Nanobody swaps against an Arenicella sulfur carrier protein

The target is the molybdopterin synthase sulfur carrier subunit from Arenicella, a small protein of the kind that delivers sulfur for molybdenum cofactor synthesis. The site covers one face of its beta sheet, the neighbouring loops and the C-terminal tail.

Target sequence: MIKVRLFAHLRELAGTDTLEIPIGVMRTTGDLLDGLTPYAPSALIEALDDQSAMISVDQRYAGWEAPLHDGAEVGILPPVSGG

Starting nanobody (122 residues): QVQLVESGGGLVQAGGSLRLSCAASGSISNIVMMGWYRQAPGKQRELVAVIMDDGDTFYADSVEGRSTISSDNAKNTVYLQLSSLKPEDTAVYYCNALQPNPENPNRLDAYWGQGTQVTVSS

Co-folded model of the target and the binder:
Amino acid sequence: MIKVRLFAHLRELAGTDTLEIPIGVMRTTGDLLDGLTPYAPSALIEALDDQSAMISVDQRYAGWEAPLHDGAEVGILPPVSGG
Amino acid sequence: QVQLVESGGGLVQAGGSLRLSCAASGSISNIVMMGWYRQAPGKQRELVAVIMDDGDTFYADSVEGRSTISSDNAKNTVYLQLSSLKPEDTAVYYCNALQPNPENPNRLDAYWGQGTQVTVSS
Repeated sequence: MIKVRLFAHLRELAGTDTLEIPIGVMRTTGDLLDGLTPYAPSALIEALDDQSAMISVDQRYAGWEAPLHDGAEVGILPPVSGG
Repeated sequence: QVQLVESGGGLVQAGGSLRLSCAASGSISNIVMMGWYRQAPGKQRELVAVIMDDGDTFYADSVEGRSTISSDNAKNTVYLQLSSLKPEDTAVYYCNALQPNPENPNRLDAYWGQGTQVTVSS
């Protein structure tokens, strides 16, 4: 299981501040959109599609090409430029 | 408009510590994220640390274990405590803040300070 935390306006797009999703075949943060799609509203997926959001793994900045492990806590933060 | 003013930079010996401050003023409604970024000569600006409106913090790997971000919400001020400083930490440190646009709350407006120089000598 991956715990996904959402911050700022992303909470409103998701309708929640936390999602739990199975790790499944995900191996990196680049796989997050596919892994989230069955569990998250389309509005959230659309907001994340350009990969401008900042991604953390276990409270450390990771970006969209970082390893994911089972039990990881992923944070999705707004882009530094806003938007 | 929000204005961000950094302070606390300077020259410090390797192994030393500094505390940076960033005070926000102006048309503050609801700042949802504040953070510190740095830019060394010839390099791109990089994240150092951010703090969210719920108090959660996130750090770059390069400063993990050597930095602490904190906030004083009553003063709209964020702090970055840097310790065990290395010459590679030499950079201009910029404060950043995000708050919702009042005409379109799904958009966040971004604000930047002018930066404060940190120089770490060996």

All structures and binding effects here are computed, and none has been measured in the lab. Numbering is sequential along each chain, without an antibody scheme. Every swap is in the nanobody, and each mutant is built from and compared with the reference, meaning the best design so far.

1. With p.Phe58Met in CDR2, predicted affinity is much lower. Phe58 lies against target Phe7, Ser56, Gln59 and Leu77, whereas the mutant cannot be placed reliably. With these neighbouring residues, a flexible chain is apparently a poor substitute for the ring.

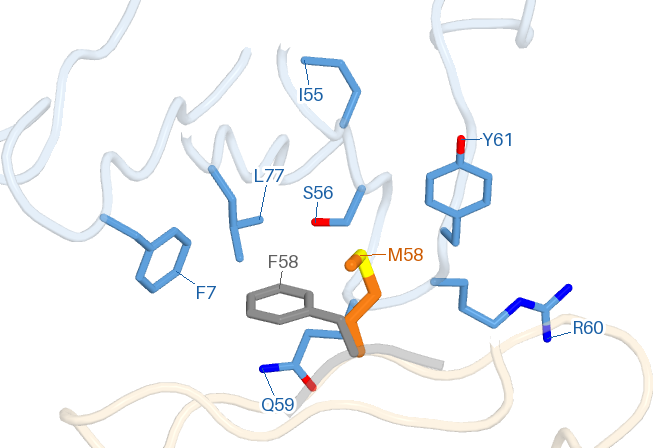
The p.Phe58Met swap near target Phe7, Ser56, Gln59 and Leu77, with the old side chain gray, the new one orange and target residues blue. The close-ups each come from a single predicted structure, whose polar contacts are dashed; the description keeps to bonds found in a majority of the models.

2. The CDR1 swap p.Met33Val weakens the modelled interaction. Met33 reaches target Met54 and Pro78. Short, branched valine may not span that distance, although the mutant's placement is too uncertain to check.

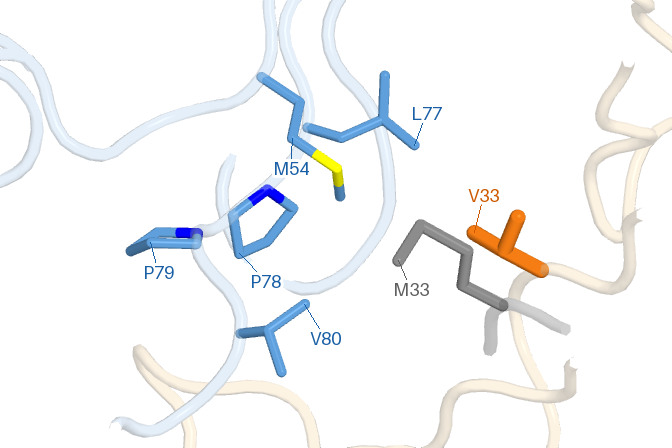
Close-up of p.Met33Val with target Met54 and Pro78.

3. In CDR2, p.Tyr59Met is predicted to be tolerated, with no real gain, so the reference stays. Both residues hydrogen-bond to target Tyr61 backbone to backbone, which probably explains why the ring is dispensable.

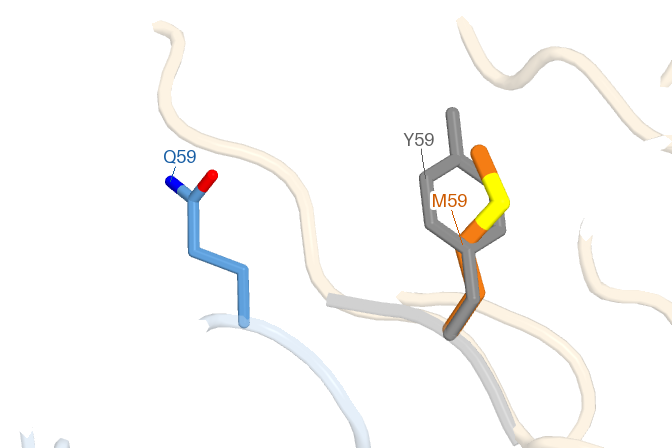
Close-up of p.Tyr59Met with target Gln59.

4. Combining p.Val32Ile and p.Met33Val in CDR1 is predicted to be very damaging. Val32 normally touches target Ala8, beside the contacts made by Met33, but this mutant gives no trustworthy binding geometry. The drop exceeds that for Val33 alone, suggesting that the bulkier Ile32 adds a cost in this pairing.

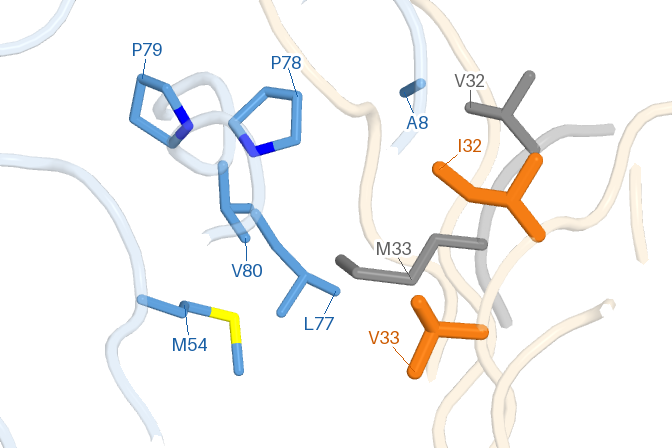
Close-up of p.Val32Ile and p.Met33Val with target Ala8, Met54 and Pro78.

5. With p.Leu108Gln in CDR3, the modelled interaction gets stronger, and this becomes the reference. Leu108 touches target His9, Pro78 and Gly82 and has a backbone hydrogen bond to Gly83. Glutamine keeps that bond and the His9 contact, and adds a hydrogen bond to His9. An amide seems to suit this polar neighbour well enough to offset some lost packing, including that of nanobody Leu98 against target Gly82.

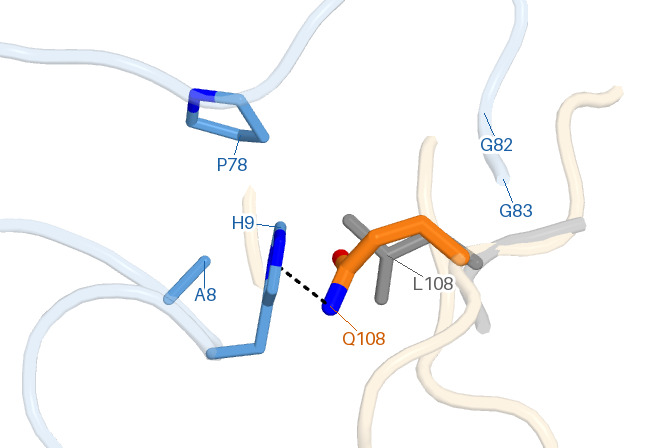
Close-up of p.Leu108Gln with target His9, Pro78, Gly82 and Gly83.

6. Predicted affinity is much higher with p.Asp56Tyr in CDR2, which is carried forward. Asp56 forms a salt bridge with target Arg5 and touches Phe7. Tyrosine gives up the bridge, but lies across target Arg5, Phe7, Gln59 and Leu77 and hydrogen-bonds to Ser56. Nearby, nanobody Thr57 gains a backbone hydrogen bond to target Gln59, and nanobody Phe58 trades target Phe7 for Met54 and Tyr61. A broad ring with a polar tip probably fits this mixed surface better than a small acid, even though nanobody Asp53 loses its salt bridge to target Arg11.

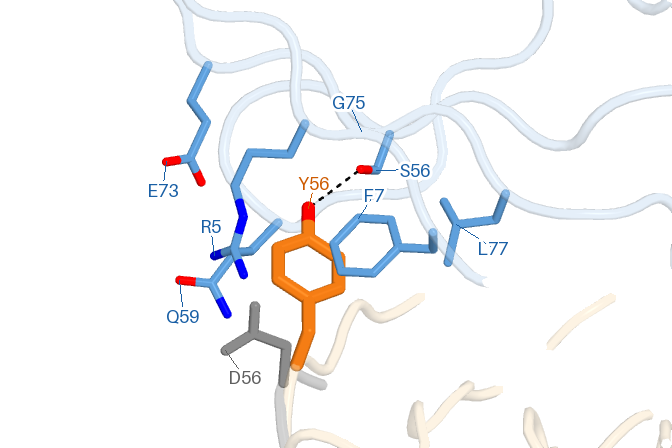
Close-up of p.Asp56Tyr with target Arg5, Phe7, Ser56, Gln59 and Leu77.

7. Pairing p.Phe58Met in CDR2 with p.Ala110Ser in CDR3 is predicted to be advantageous, and both join the reference. Met58 keeps the ring's contacts with target Met54, Ser56, Gln59, Arg60, Tyr61 and Leu77. Ser110 still touches target Ser81 and adds a hydrogen bond to the Val80 backbone, while nanobody Asn96 loses its own. Neither swap can take sole credit. The contrast with mutant 1 may arise because Tyr56 now covers target Phe7, relieving position 58 of that job.

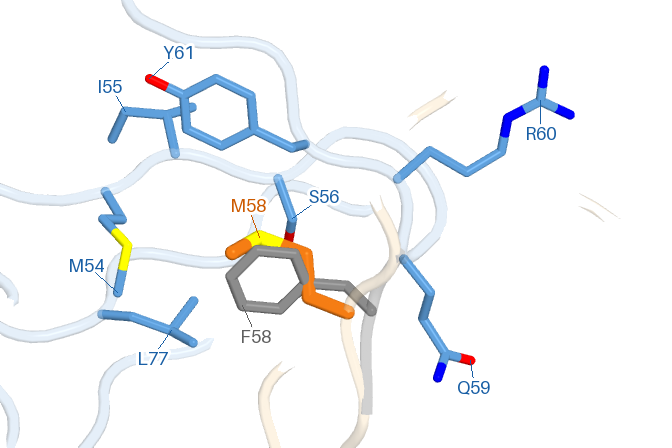
Close-up of p.Phe58Met with target Met54, Ser56, Gln59, Arg60, Tyr61 and Leu77.

8. Under p.Val50Gly in CDR2 plus p.Leu98Ile in CDR3, the modelled interaction gets much weaker. Val50 only grazes target Met54 and Leu77, and glycine makes no lasting contact. Position 98 moves from target Pro78 to Val80, and nanobody Gln108 loses its backbone bond to target Gly83. Glycine may loosen the nanobody's strand, or isoleucine may disturb the hold on the tail; this mutant cannot separate the two.

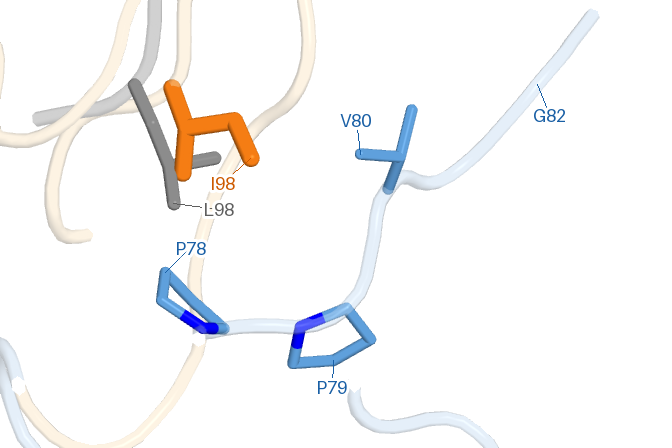
Close-up of p.Leu98Ile with target Pro78, Val80 and Gly82.

9. The CDR3 swap p.Asn106Ser leaves predicted affinity about the same and is not kept. Both side chains merely brush target His9 and Gly83, so there is probably little to lose at this edge.

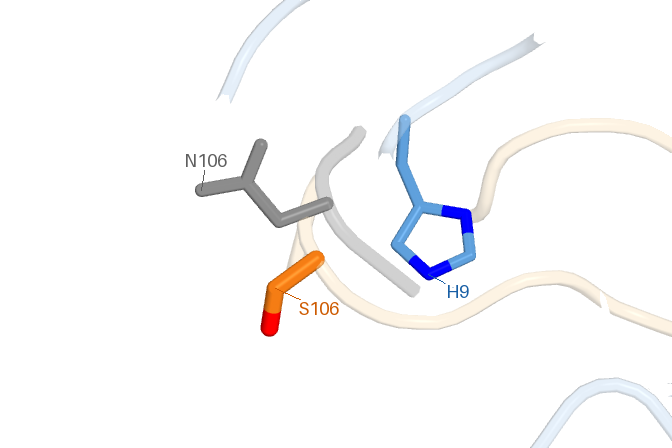
Close-up of p.Asn106Ser with target His9.

10. Together, p.Tyr59Ser in CDR2 and p.Asn96Arg in CDR3 are predicted to be damaging. Ser59 preserves the backbone bonds to target Gln59 and Tyr61. Arg96 keeps the contact with target Val80 and adds a hydrogen bond to the Pro79 backbone, but nanobody Gln108 and Ser110 lose their bonds to the tail. Crowding by the long arginine is a plausible cause, though a cost from Ser59 cannot be excluded.

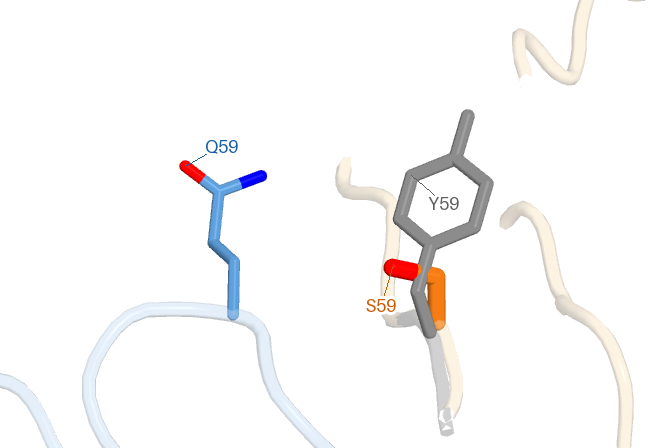
Close-up of p.Tyr59Ser with target Gln59.

11. For p.Tyr56Val with p.Tyr59Leu, both in CDR2, predicted affinity is far lower. Valine touches target Phe7 but loses the Gln59 contact and the Ser56 hydrogen bond, and nanobody Thr57 stops bonding to target Gln59. Leu59 retains its backbone bonds, so position 56 is the likelier source of the drop.

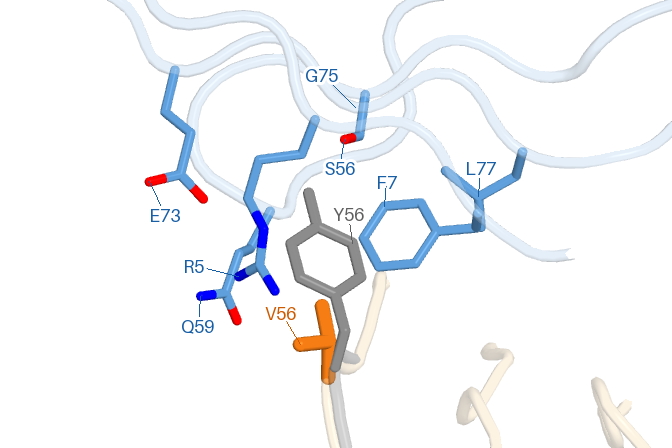
Close-up of p.Tyr56Val with target Phe7, Ser56 and Gln59.

12. On its own, p.Tyr56Lys makes the modelled interaction much weaker. Lysine reaches target Phe7, but loses the Ser56 bond and puts a positive charge beside Arg5. Nanobody Asp54 loses its salt bridge to that arginine and Thr57 its bonds to target Gln59, while nanobody Asp53 regains target Arg11. Repulsion probably compounds the loss of the ring.

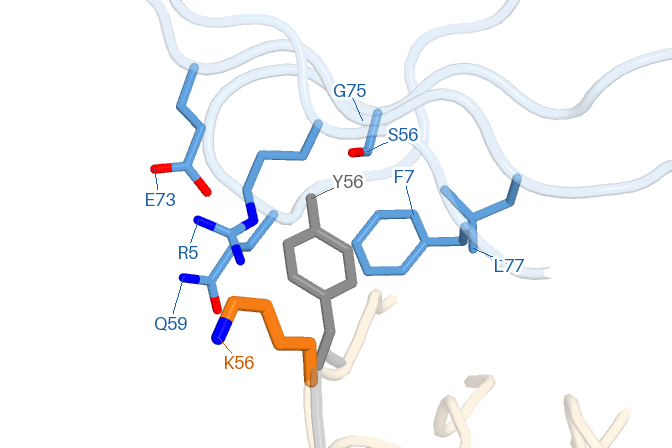
Close-up of p.Tyr56Lys with target Arg5, Phe7, Ser56 and Gln59.

13. The pair p.Thr57Ala in CDR2 and p.Asn106Leu in CDR3 is predicted to be neutral, leaving the reference in place. Ala57 drops the side-chain hydrogen bond to target Gln59 but keeps the backbone one, and Leu106 picks up target Leu13. Either both effects are small or they cancel.

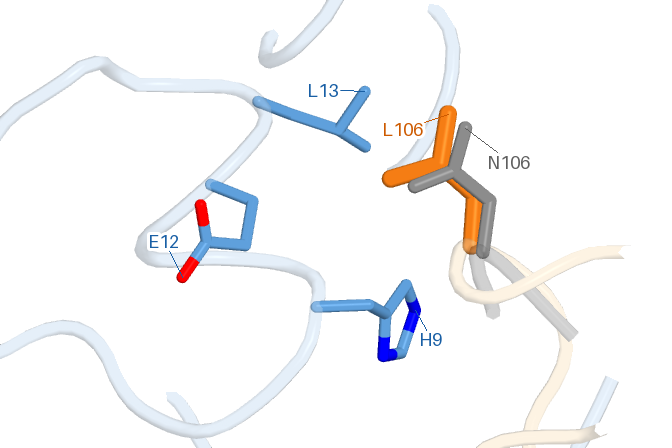
Close-up of p.Asn106Leu with target His9, Glu12 and Leu13.

14. With p.Thr57Ser, the modelled interaction is essentially unchanged, and threonine stays. Serine maintains both the backbone and side-chain bonds to target Gln59, so the methyl group appears unnecessary.

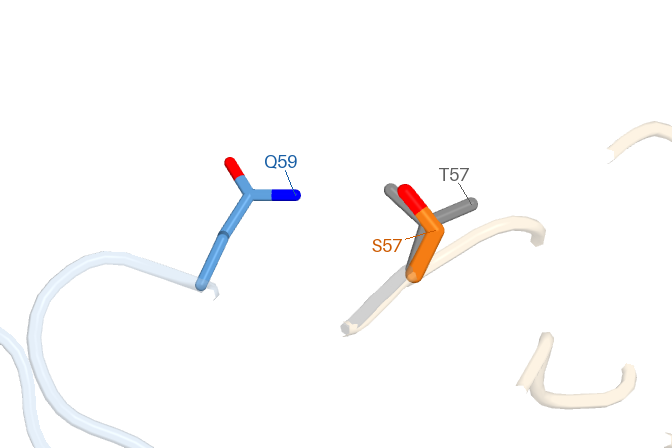
Close-up of p.Thr57Ser with target Gln59.

15. Making p.Tyr56Ala and p.Met58Phe together in CDR2 lowers predicted affinity. Ala56 touches only target Phe7, and nanobody Thr57 again loses its bonds to target Gln59. Phe58 reaches target Phe7 but lacks methionine's contacts with Met54, Arg60 and Tyr61. The drop is smaller than in mutants 11 and 12, perhaps because the restored ring partly covers for the missing tyrosine.

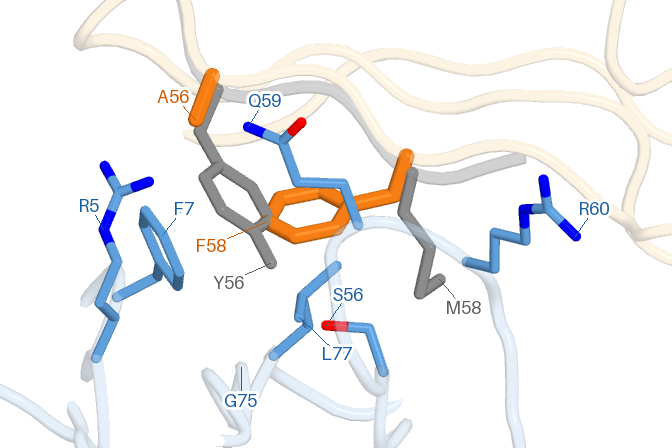
Close-up of p.Tyr56Ala and p.Met58Phe with target Phe7, Ser56, Gln59, Arg60 and Leu77.

16. In CDR3, p.Asn106His is predicted to be tolerated without benefit and is not adopted. Like asparagine, histidine skims target His9 and Gly83, adding only a faint touch on Leu13, which fits a peripheral position.

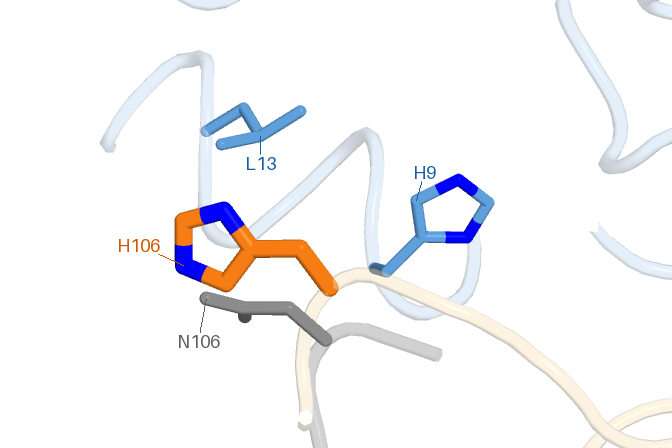
Close-up of p.Asn106His with target His9 and Leu13.

The best design overall is mutant 7, carrying p.Asp56Tyr, p.Phe58Met, p.Leu108Gln and p.Ala110Ser. Its predicted affinity is much higher than that of the starting nanobody, and its interface is modelled with confidence.

Final sequence: QVQLVESGGGLVQAGGSLRLSCAASGSISNIVMMGWYRQAPGKQRELVAVIMDDGYTMYADSVEGRSTISSDNAKNTVYLQLSSLKPEDTAVYYCNALQPNPENPNRQDSYWGQGTQVTVSS

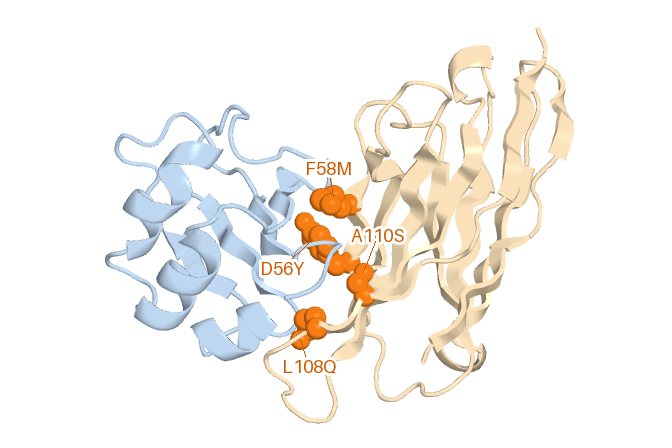
The whole final complex, with the target pale blue, the nanobody pale orange and side chains that differ from the start as orange spheres.

So what does this target want? On the sheet, the predictions most clearly favor tyrosine at nanobody position 56, covering target Phe7 and bonding to Ser56, with nanobody Asp54 facing target Arg5. They favor the long, hydrophobic Met33 against target Met54 and Pro78, and accept Met58 in the company of Tyr56 and Ser110. Toward the tail, they favor glutamine at 108 for target His9 and Gly83, and possibly serine at 110 for the Val80 backbone. Nanobody Met52, Tyr37 and Trp112 supply further packing but were never varied.

Positions 57 and 59 seem to work mainly through their backbones, and 106 accepts varied side chains. The predictions argue against small or positive residues at 56, valine at 33, and methionine at 58 while 56 is still aspartate. They also disfavor Gly50 with Ile98 and Ser59 with Arg96, both tried only as pairs and both accompanied by lost hydrogen bonds to the target's tail.